The target is the flagellar protein FliT from Symbiobacterium thermophilum. The site is a long, mostly helical surface, where a strip of nonpolar side chains runs between charged and polar ones. The binder is a 63-residue minibinder with two helices joined by a loop. All structures and outcomes here come from computation, not from measurement.

Target sequence: MSSGRAAMVESAGLQRAYREALALGEELLRVLQQPPTEEGLARVEQLVEARGRAMQEAQSLLAQGAERQFREDLEALLRQQQALEGQMRRWMDALRTALGEAGAARASAAGARRMMGTRPAARWLDERR

Starting binder: MSYEEMAKKVIAFDKALKVMLNKYQDLRKKLKEKKDDDDEEEELEEEIELAENKFYSILTSIN

Modelled complex:
């Protein structure tokens, strides 16, 4: 009696946690698809914290014996995870591109000096960005 | 994949995502603050690569 009812309540809570994480993940994807701004980063942080709390609740419910496994919700979460990974990669690539442009400018200056076969003073090349 | 394995992956992803987001914010701030120093920009490139490698290493180790 009590174990059957507790398992039903825990399973309903588990599905609710999964679906909340899915909803937060969709909003997170929308924000991540925009160029990073200070407001967007703050929103992303809030969404990641909220989504993390939902997943900690799911973990707690699983530890308490929630029996409904909700394969469709889990598969949706895994697909969303791949999309979120892709967006984070794009943000990191944008940082790498910005850094690479600065590095390419330095490398071009250094390469030109190396091609000339001289470094009158290696400390002469002090380019600032 | 078992349901338990799927649940572990989705739960662990949020931890990895938080770590990556924190690293992204730190790197973005350093890039803005250190744009005038060539040596620090080279260090930032290495930090970006390390952060990405750590992120994907965490994700693959959970799988």
């Amino acid at each position: 009696m009590s174990s059957g009812r507790a398992a039903m309540v825990e399973s309903a809570g588990l599905q609710r946690a999964y679906r909340e994480a899915l909803a937060l993940g969709e909003e997170l994807l929308r924000v991540l698809q925009q160029p990073p701004t200070e407001e967007g980063l703050a929103r992303v942080e809030q969404l990641v914290e909220a989504r993390g709390r939902a997943m900690q609740e799911a973990q707690s419910l699983l530890a308490q014996g929630a029996e409904r496994q909700f394969r469709e919700d889990l598969e949706a979460l895994l697909r969303q995870q791949q999309a979120l990974e892709g967006q984070m990669r794009r943000w990191m690539d944008a940082l790498r591109t910005a850094l690479g442009e600065a590095g390419a400018a330095r490398a071009s200056a250094a390469g030109a000096r190396r091609m000339m076969g001289t470094r009158p003073a290696a400390r002469w090349l002090d380019e600032r960005r | 994949m078992s349901y338990e394995e799927m649940a572990k992956k989705v739960i662990a992803f949020d931890k990895a995502l938080k770590v990556m987001l924190n690293k992204y914010q730190d790197l973005r701030k350093k890039l803005k603050e250190k744009k005038d120093d060539d040596d620090e920009e080279e260090e930032l490139e290495e930090e970006i690569e390390l952060a990405e490698n750590k992120f994907y290493s965490i994700l693959t180790s959970i799988n």

At the start, the binder's first helix lays Met6, Val10, Phe13, Leu17, Leu21, Tyr24 and Leu31 along that strip, while Asp14, Lys18, Arg28 and Lys32 form salt bridges beside it. The second helix meets the target between Glu85 and Arg106. Each design below is made from, and compared with, the best one so far, which I call the parent sequence.

The first design combines A7T and F13L, and predicted binding is weaker. Both sit in helix 1. Thr7 rests against the target's Leu74, which Ala7 only grazes. Phe13 covers the target's Gln81 and Leu84, whereas Leu13 reaches just Gln81, and nearby the binder's Asp14 loses packing against the target's Arg51 and Met55. Losing the broad ring is a plausible cause, though the two changes cannot be separated.

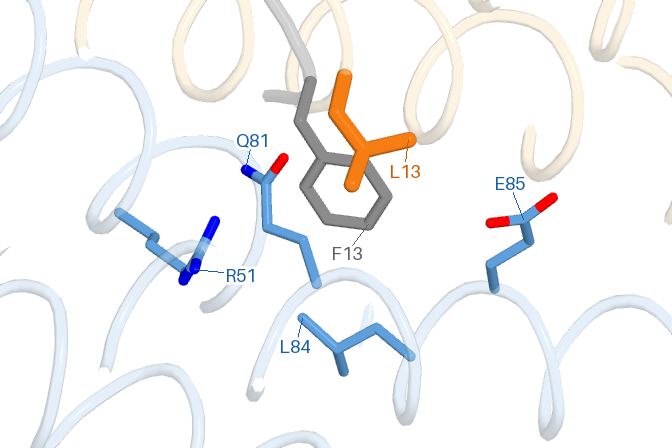
F13L near the target's Gln81 and Leu84, with the old side chain in gray, the new one in orange and target residues in blue. The close-ups each come from a single predicted structure, whose polar contacts are dashed; a bond that most other predictions lack is treated as absent in the text.

Pairing Q25K with Y56F is predicted to boost binding. In helix 1, Gln25 hardly meets the target, but Lys25 lies along its Leu41 and Glu45 and forms a salt bridge with the glutamate. In helix 2, Tyr56 hydrogen bonds to the target's Arg89; Phe56 gives up that bond and settles against Glu85, Arg89 and Met92. Either the new charge pair or the ring's packing could be responsible. Both changes enter the parent sequence.

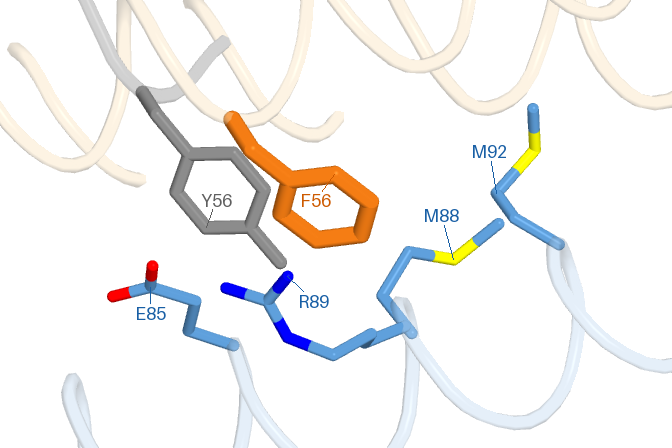
Y56F with the target's Glu85, Met88, Arg89 and Met92.

With L21I, the design is predicted to bind better. Leu21, midway along helix 1, touches the target's Val44 and Val48. Ile21 keeps Val44 and trades Val48 for Glu45 and Met88, so it spans the nonpolar strip. The two side chains are the same size, which suggests that shape matters, with a branch close to the backbone fitting better. L21I is carried forward.

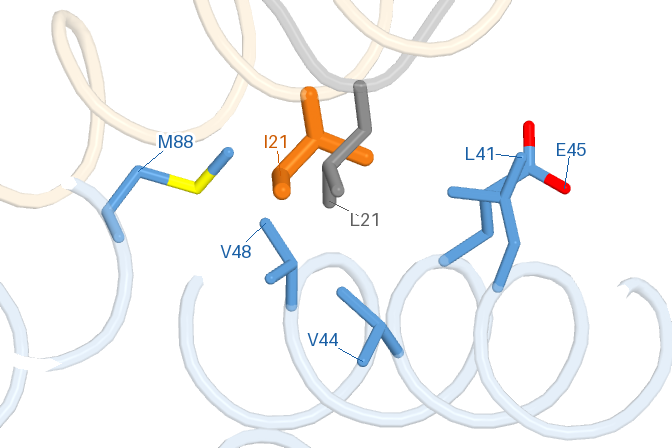
L21I among the target's Val44, Glu45, Val48 and Met88.

Y24F leaves predicted binding about the same. Either ring nestles among the target's Leu41, Met88, Trp91, Met92 and Leu95. Phe24 also reaches Pro36, while the binder's Arg28 and Ile48 lose some packing. The hydroxyl appears to add little in this background, and the parent sequence keeps Tyr24.

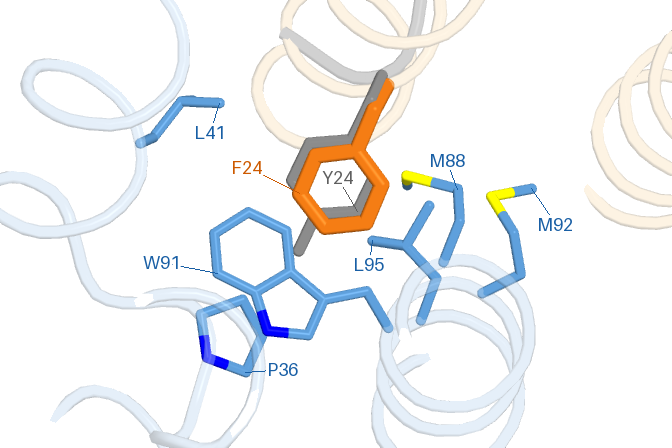
Y24F surrounded by the target's Pro36, Leu41, Met88, Trp91, Met92 and Leu95.

The I21A design is inferior by the score. Where isoleucine meets the target's Val44, Glu45 and Met88, alanine's lone methyl group only brushes Leu41 and Val44. Alanine is an excellent helix former, but it probably leaves a gap in the middle of the interface. Ile21 stays.

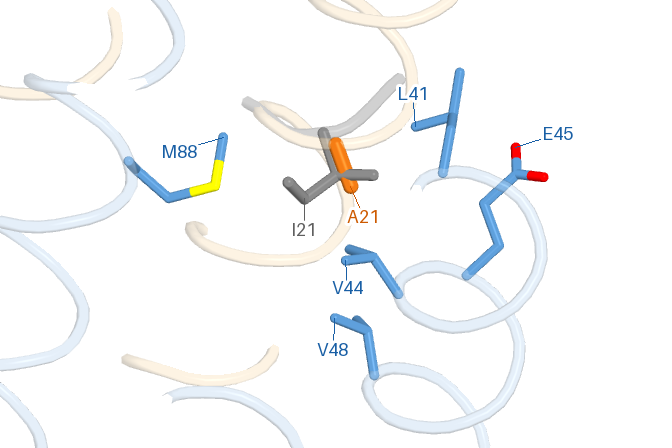
I21A with the target's Leu41, Val44, Glu45 and Met88.

R28I is predicted to diminish binding. Arg28, toward the end of helix 1, hydrogen bonds to the backbone of the target's Pro36, leans on Thr37 and forms a salt bridge with Glu38. Ile28 does none of this and makes only glancing contact with Leu95. This edge of the site seems to call for arginine's reach and charged tip, which a short nonpolar side chain cannot supply.

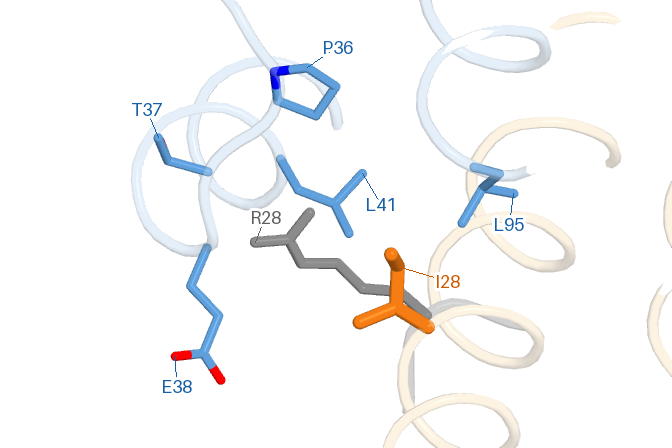
R28I beside the target's Pro36, Thr37, Glu38 and Leu95.

K35G, in the binder's loop, makes no real difference to the score. Lys35 has only marginal contact with the target's Arg106, and Gly35 has no lasting contact at all, although the neighboring Lys34 picks up the target's Leu99. There is apparently little to lose here, and the change is not kept.

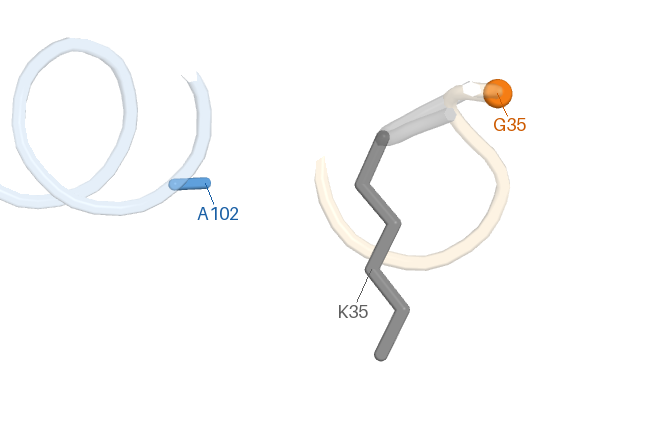
K35G shown with the target's Ala102.

Predicted binding also holds level with M20I. Met20 in helix 1 touches the target's Met88 and Met92, while the shorter Ile20 touches only Met88. The binder's Tyr24 also covers Met92, which may be why the loss is tolerated. The parent sequence retains Met20.

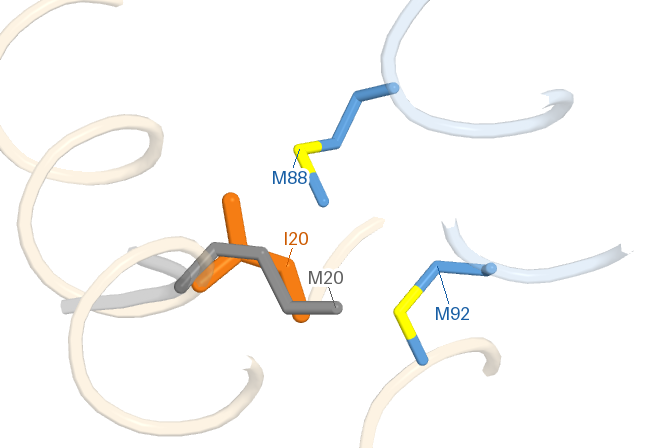
M20I next to the target's Met88 and Met92.

For K18L, predicted binding is stronger. Lys18 in helix 1 lies against the target's Val48 and forms a salt bridge with Glu49. Leu18 loses the charge pair but sits snugly against both residues. Elsewhere, the binder's Met6, Leu17 and Tyr24 gain contact with the target's Glu75, Met88 and Pro36 respectively, while Lys25 and Arg28 of the binder shed some packing. An exposed salt bridge is often worth little because water competes for both charges, so nonpolar cover for Val48 may be the better bargain. Leu18 joins the parent sequence.

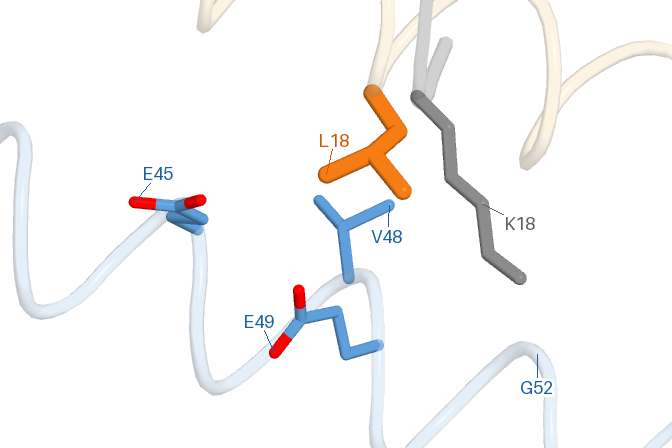
K18L facing the target's Glu45, Val48, Glu49 and Gly52.

The L31H design is predicted to bind far worse. Leu31, near the end of helix 1, contacts the target's Ala98 and Leu99, and His31 keeps only Leu99. Further along the helix, Ile21 and Tyr24 both lose the target's Met88, and Tyr24 also loses Pro36. A polar ring probably fits this nonpolar patch poorly and disturbs the central packing too.

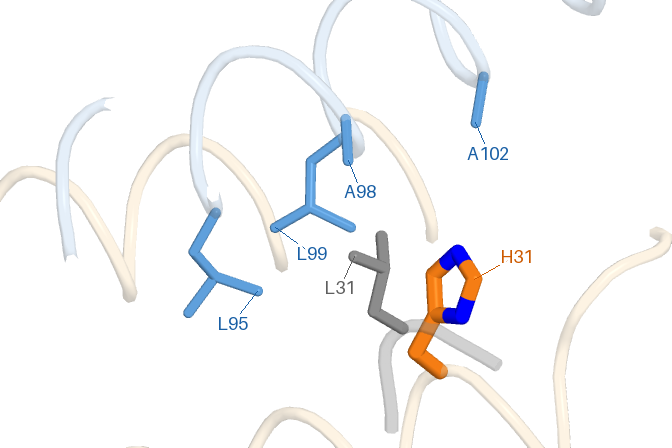
L31H with the target's Leu95, Ala98, Leu99 and Ala102.

A7S comes out about even with the parent sequence. Ala7 only skims the target's Tyr18, Met55, Leu62 and Leu74, and Ser7 is similarly loose beside Gln59 and Leu74. The binder's Tyr3 gains hydrogen bonds to the target's Tyr18 and the backbone of Gln69, yet these bring no clear benefit. Ala7 remains.

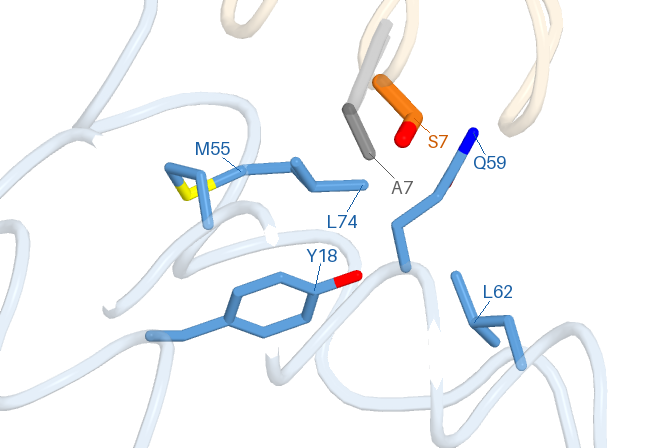
A7S near the target's Tyr18, Met55, Gln59, Leu62 and Leu74.

L18N gives weaker predicted binding. Asn18 still touches the target's Val48 but no longer Glu49, and the binder's Tyr3, Met6 and Tyr24 lose contacts while its Asp14 and Lys25 gain some. Leucine now beats both a charged and a neutral polar residue here, consistent with a preference for nonpolar surface. Asparagine's low helix propensity may contribute as well.

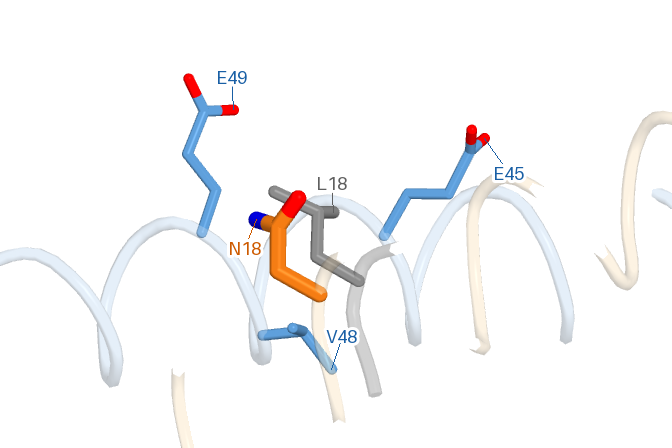
L18N opposite the target's Glu45, Val48 and Glu49.

Together, M6Y and Y24V are predicted to diminish binding sharply. Tyr6 keeps methionine's contacts with the target's Leu74 and Leu78 but drops Arg71 and Glu75. Val24 still meets the target's Leu41, Met92 and Leu95, but loses Pro36, Met88 and Trp91, along with the hydrogen bond that Tyr24 makes to the Trp91 backbone in this parent sequence. Since phenylalanine is tolerated at position 24, I suspect the missing ring, but M6Y is not tested alone and may share the blame.

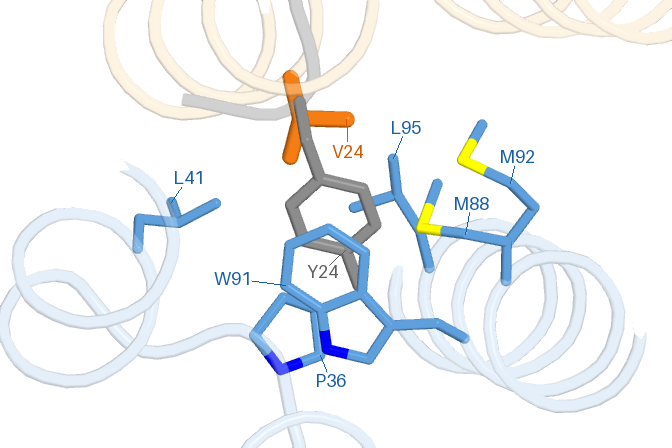
Y24V amid the target's Pro36, Leu41, Met88, Trp91, Met92 and Leu95.

With Y3E, at the start of helix 1, the score is essentially unchanged. Glu3 keeps tyrosine's contacts with the target's Arg68, Arg71 and Leu74 and adds hydrogen bonds to the backbone of Gln69, Phe70 and Arg71. The binder's Glu4 also gains a salt bridge with Arg68. The cost of stripping water from these groups may cancel the gain. Tyr3 stays in place.

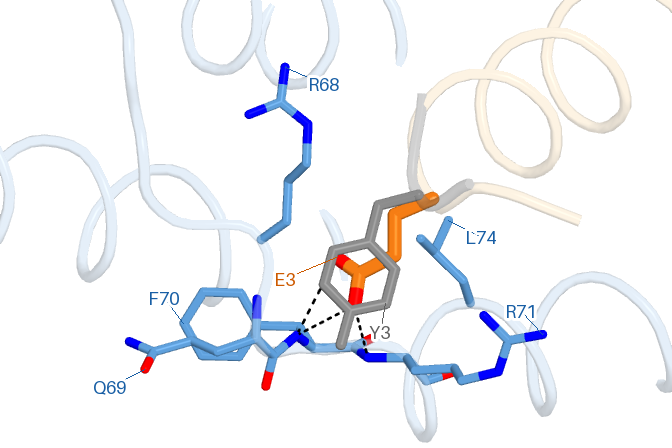
Y3E alongside the target's Arg68, Gln69, Phe70, Arg71 and Leu74.

A design carrying I21V and K32S is predicted to bind about as well as the parent sequence. Val21 holds on to the target's Val44 and Glu45 but not Met88, and Ser32 gives up lysine's salt bridge with the target's Glu38. Unless the changes offset each other, neither lost contact is essential. Valine branches just as isoleucine does, so that shape may matter more at position 21 than reaching Met88. Neither change is kept.

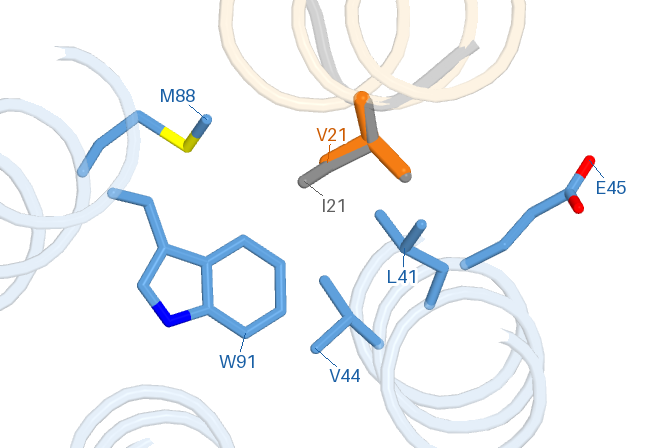
I21V with the target's Leu41, Val44, Glu45 and Met88.

N22D has no clear effect on predicted binding. Asn22 in helix 1 scarcely reaches the target's Glu45, and Asp22 puts a negative charge close to that glutamate. Solvent exposure or the binder's nearby Lys25 may soften the repulsion. The parent sequence keeps Asn22.

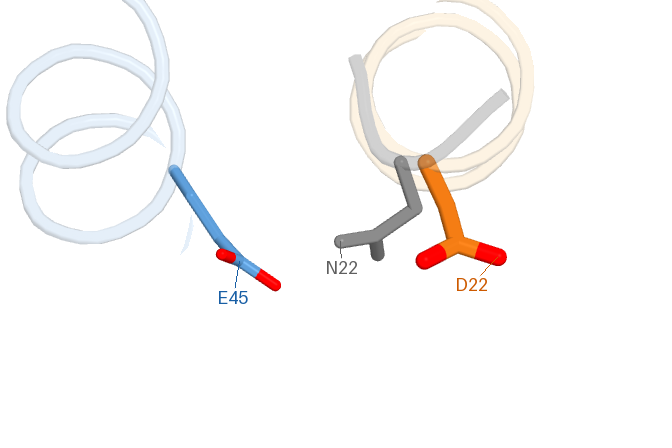
N22D beside the target's Glu45.

F13H is far inferior by the score. His13 keeps contact with the target's Gln81 and gains Glu85, including a hydrogen bond, but it loses Leu84. The earlier design containing F13L also loses Leu84 and also suffers. That points to nonpolar cover of Leu84 as phenylalanine's job, one for which a new hydrogen bond seems a poor substitute.

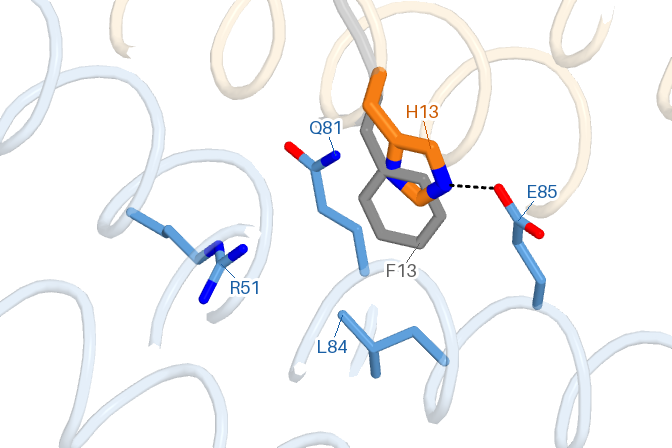
F13H near the target's Arg51, Gln81, Leu84 and Glu85.

The best design overall carries K18L, L21I, Q25K and Y56F. It is predicted to bind far better than the starting binder, and its interface is modelled with confidence.

Final binder: MSYEEMAKKVIAFDKALLVMINKYKDLRKKLKEKKDDDDEEEELEEEIELAENKFFSILTSIN

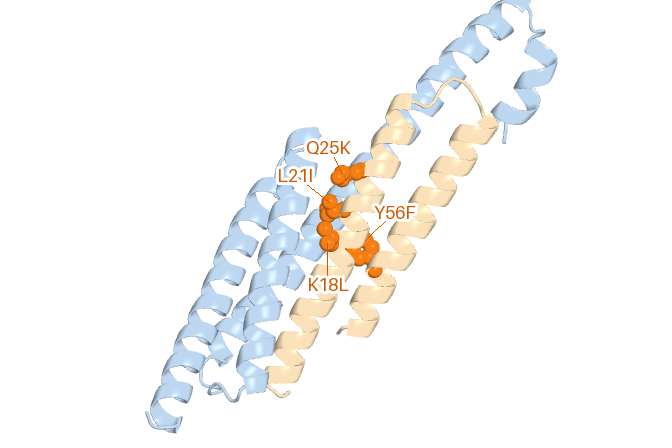
The whole final complex, with the target in pale blue, the binder in pale orange and the side chains that differ from the start as orange spheres.

For this target, the predictions favor a continuous nonpolar face on the binder's first helix. That means phenylalanine at 13 over the target's Leu84, leucine at 18 against Val48, isoleucine or perhaps valine at 21 against Val44, and leucine at 31 on Ala98 and Leu99. Position 24 appears to want an aromatic ring, either tyrosine or phenylalanine, in the pocket around the target's Met88 and Trp91. At the rim, the predictions favor arginine at 28, reaching the target's Pro36 backbone and Glu38. They also favor lysine at 25 by the target's Glu45 and phenylalanine at 56 by its Arg89, though the evidence covers those two only as a pair.

What they disfavor is a polar side chain at binder positions 13, 18 or 31, alanine at 21, a short nonpolar residue at 28, and probably the loss of the ring at 24. Positions 3, 20, 22, 32 and 35 tolerate the replacements tried, as position 7 does serine, and extra hydrogen bonds near the binder's N terminus bring no clear predicted gain. Well-fitted nonpolar packing is favored even where it costs an exposed salt bridge.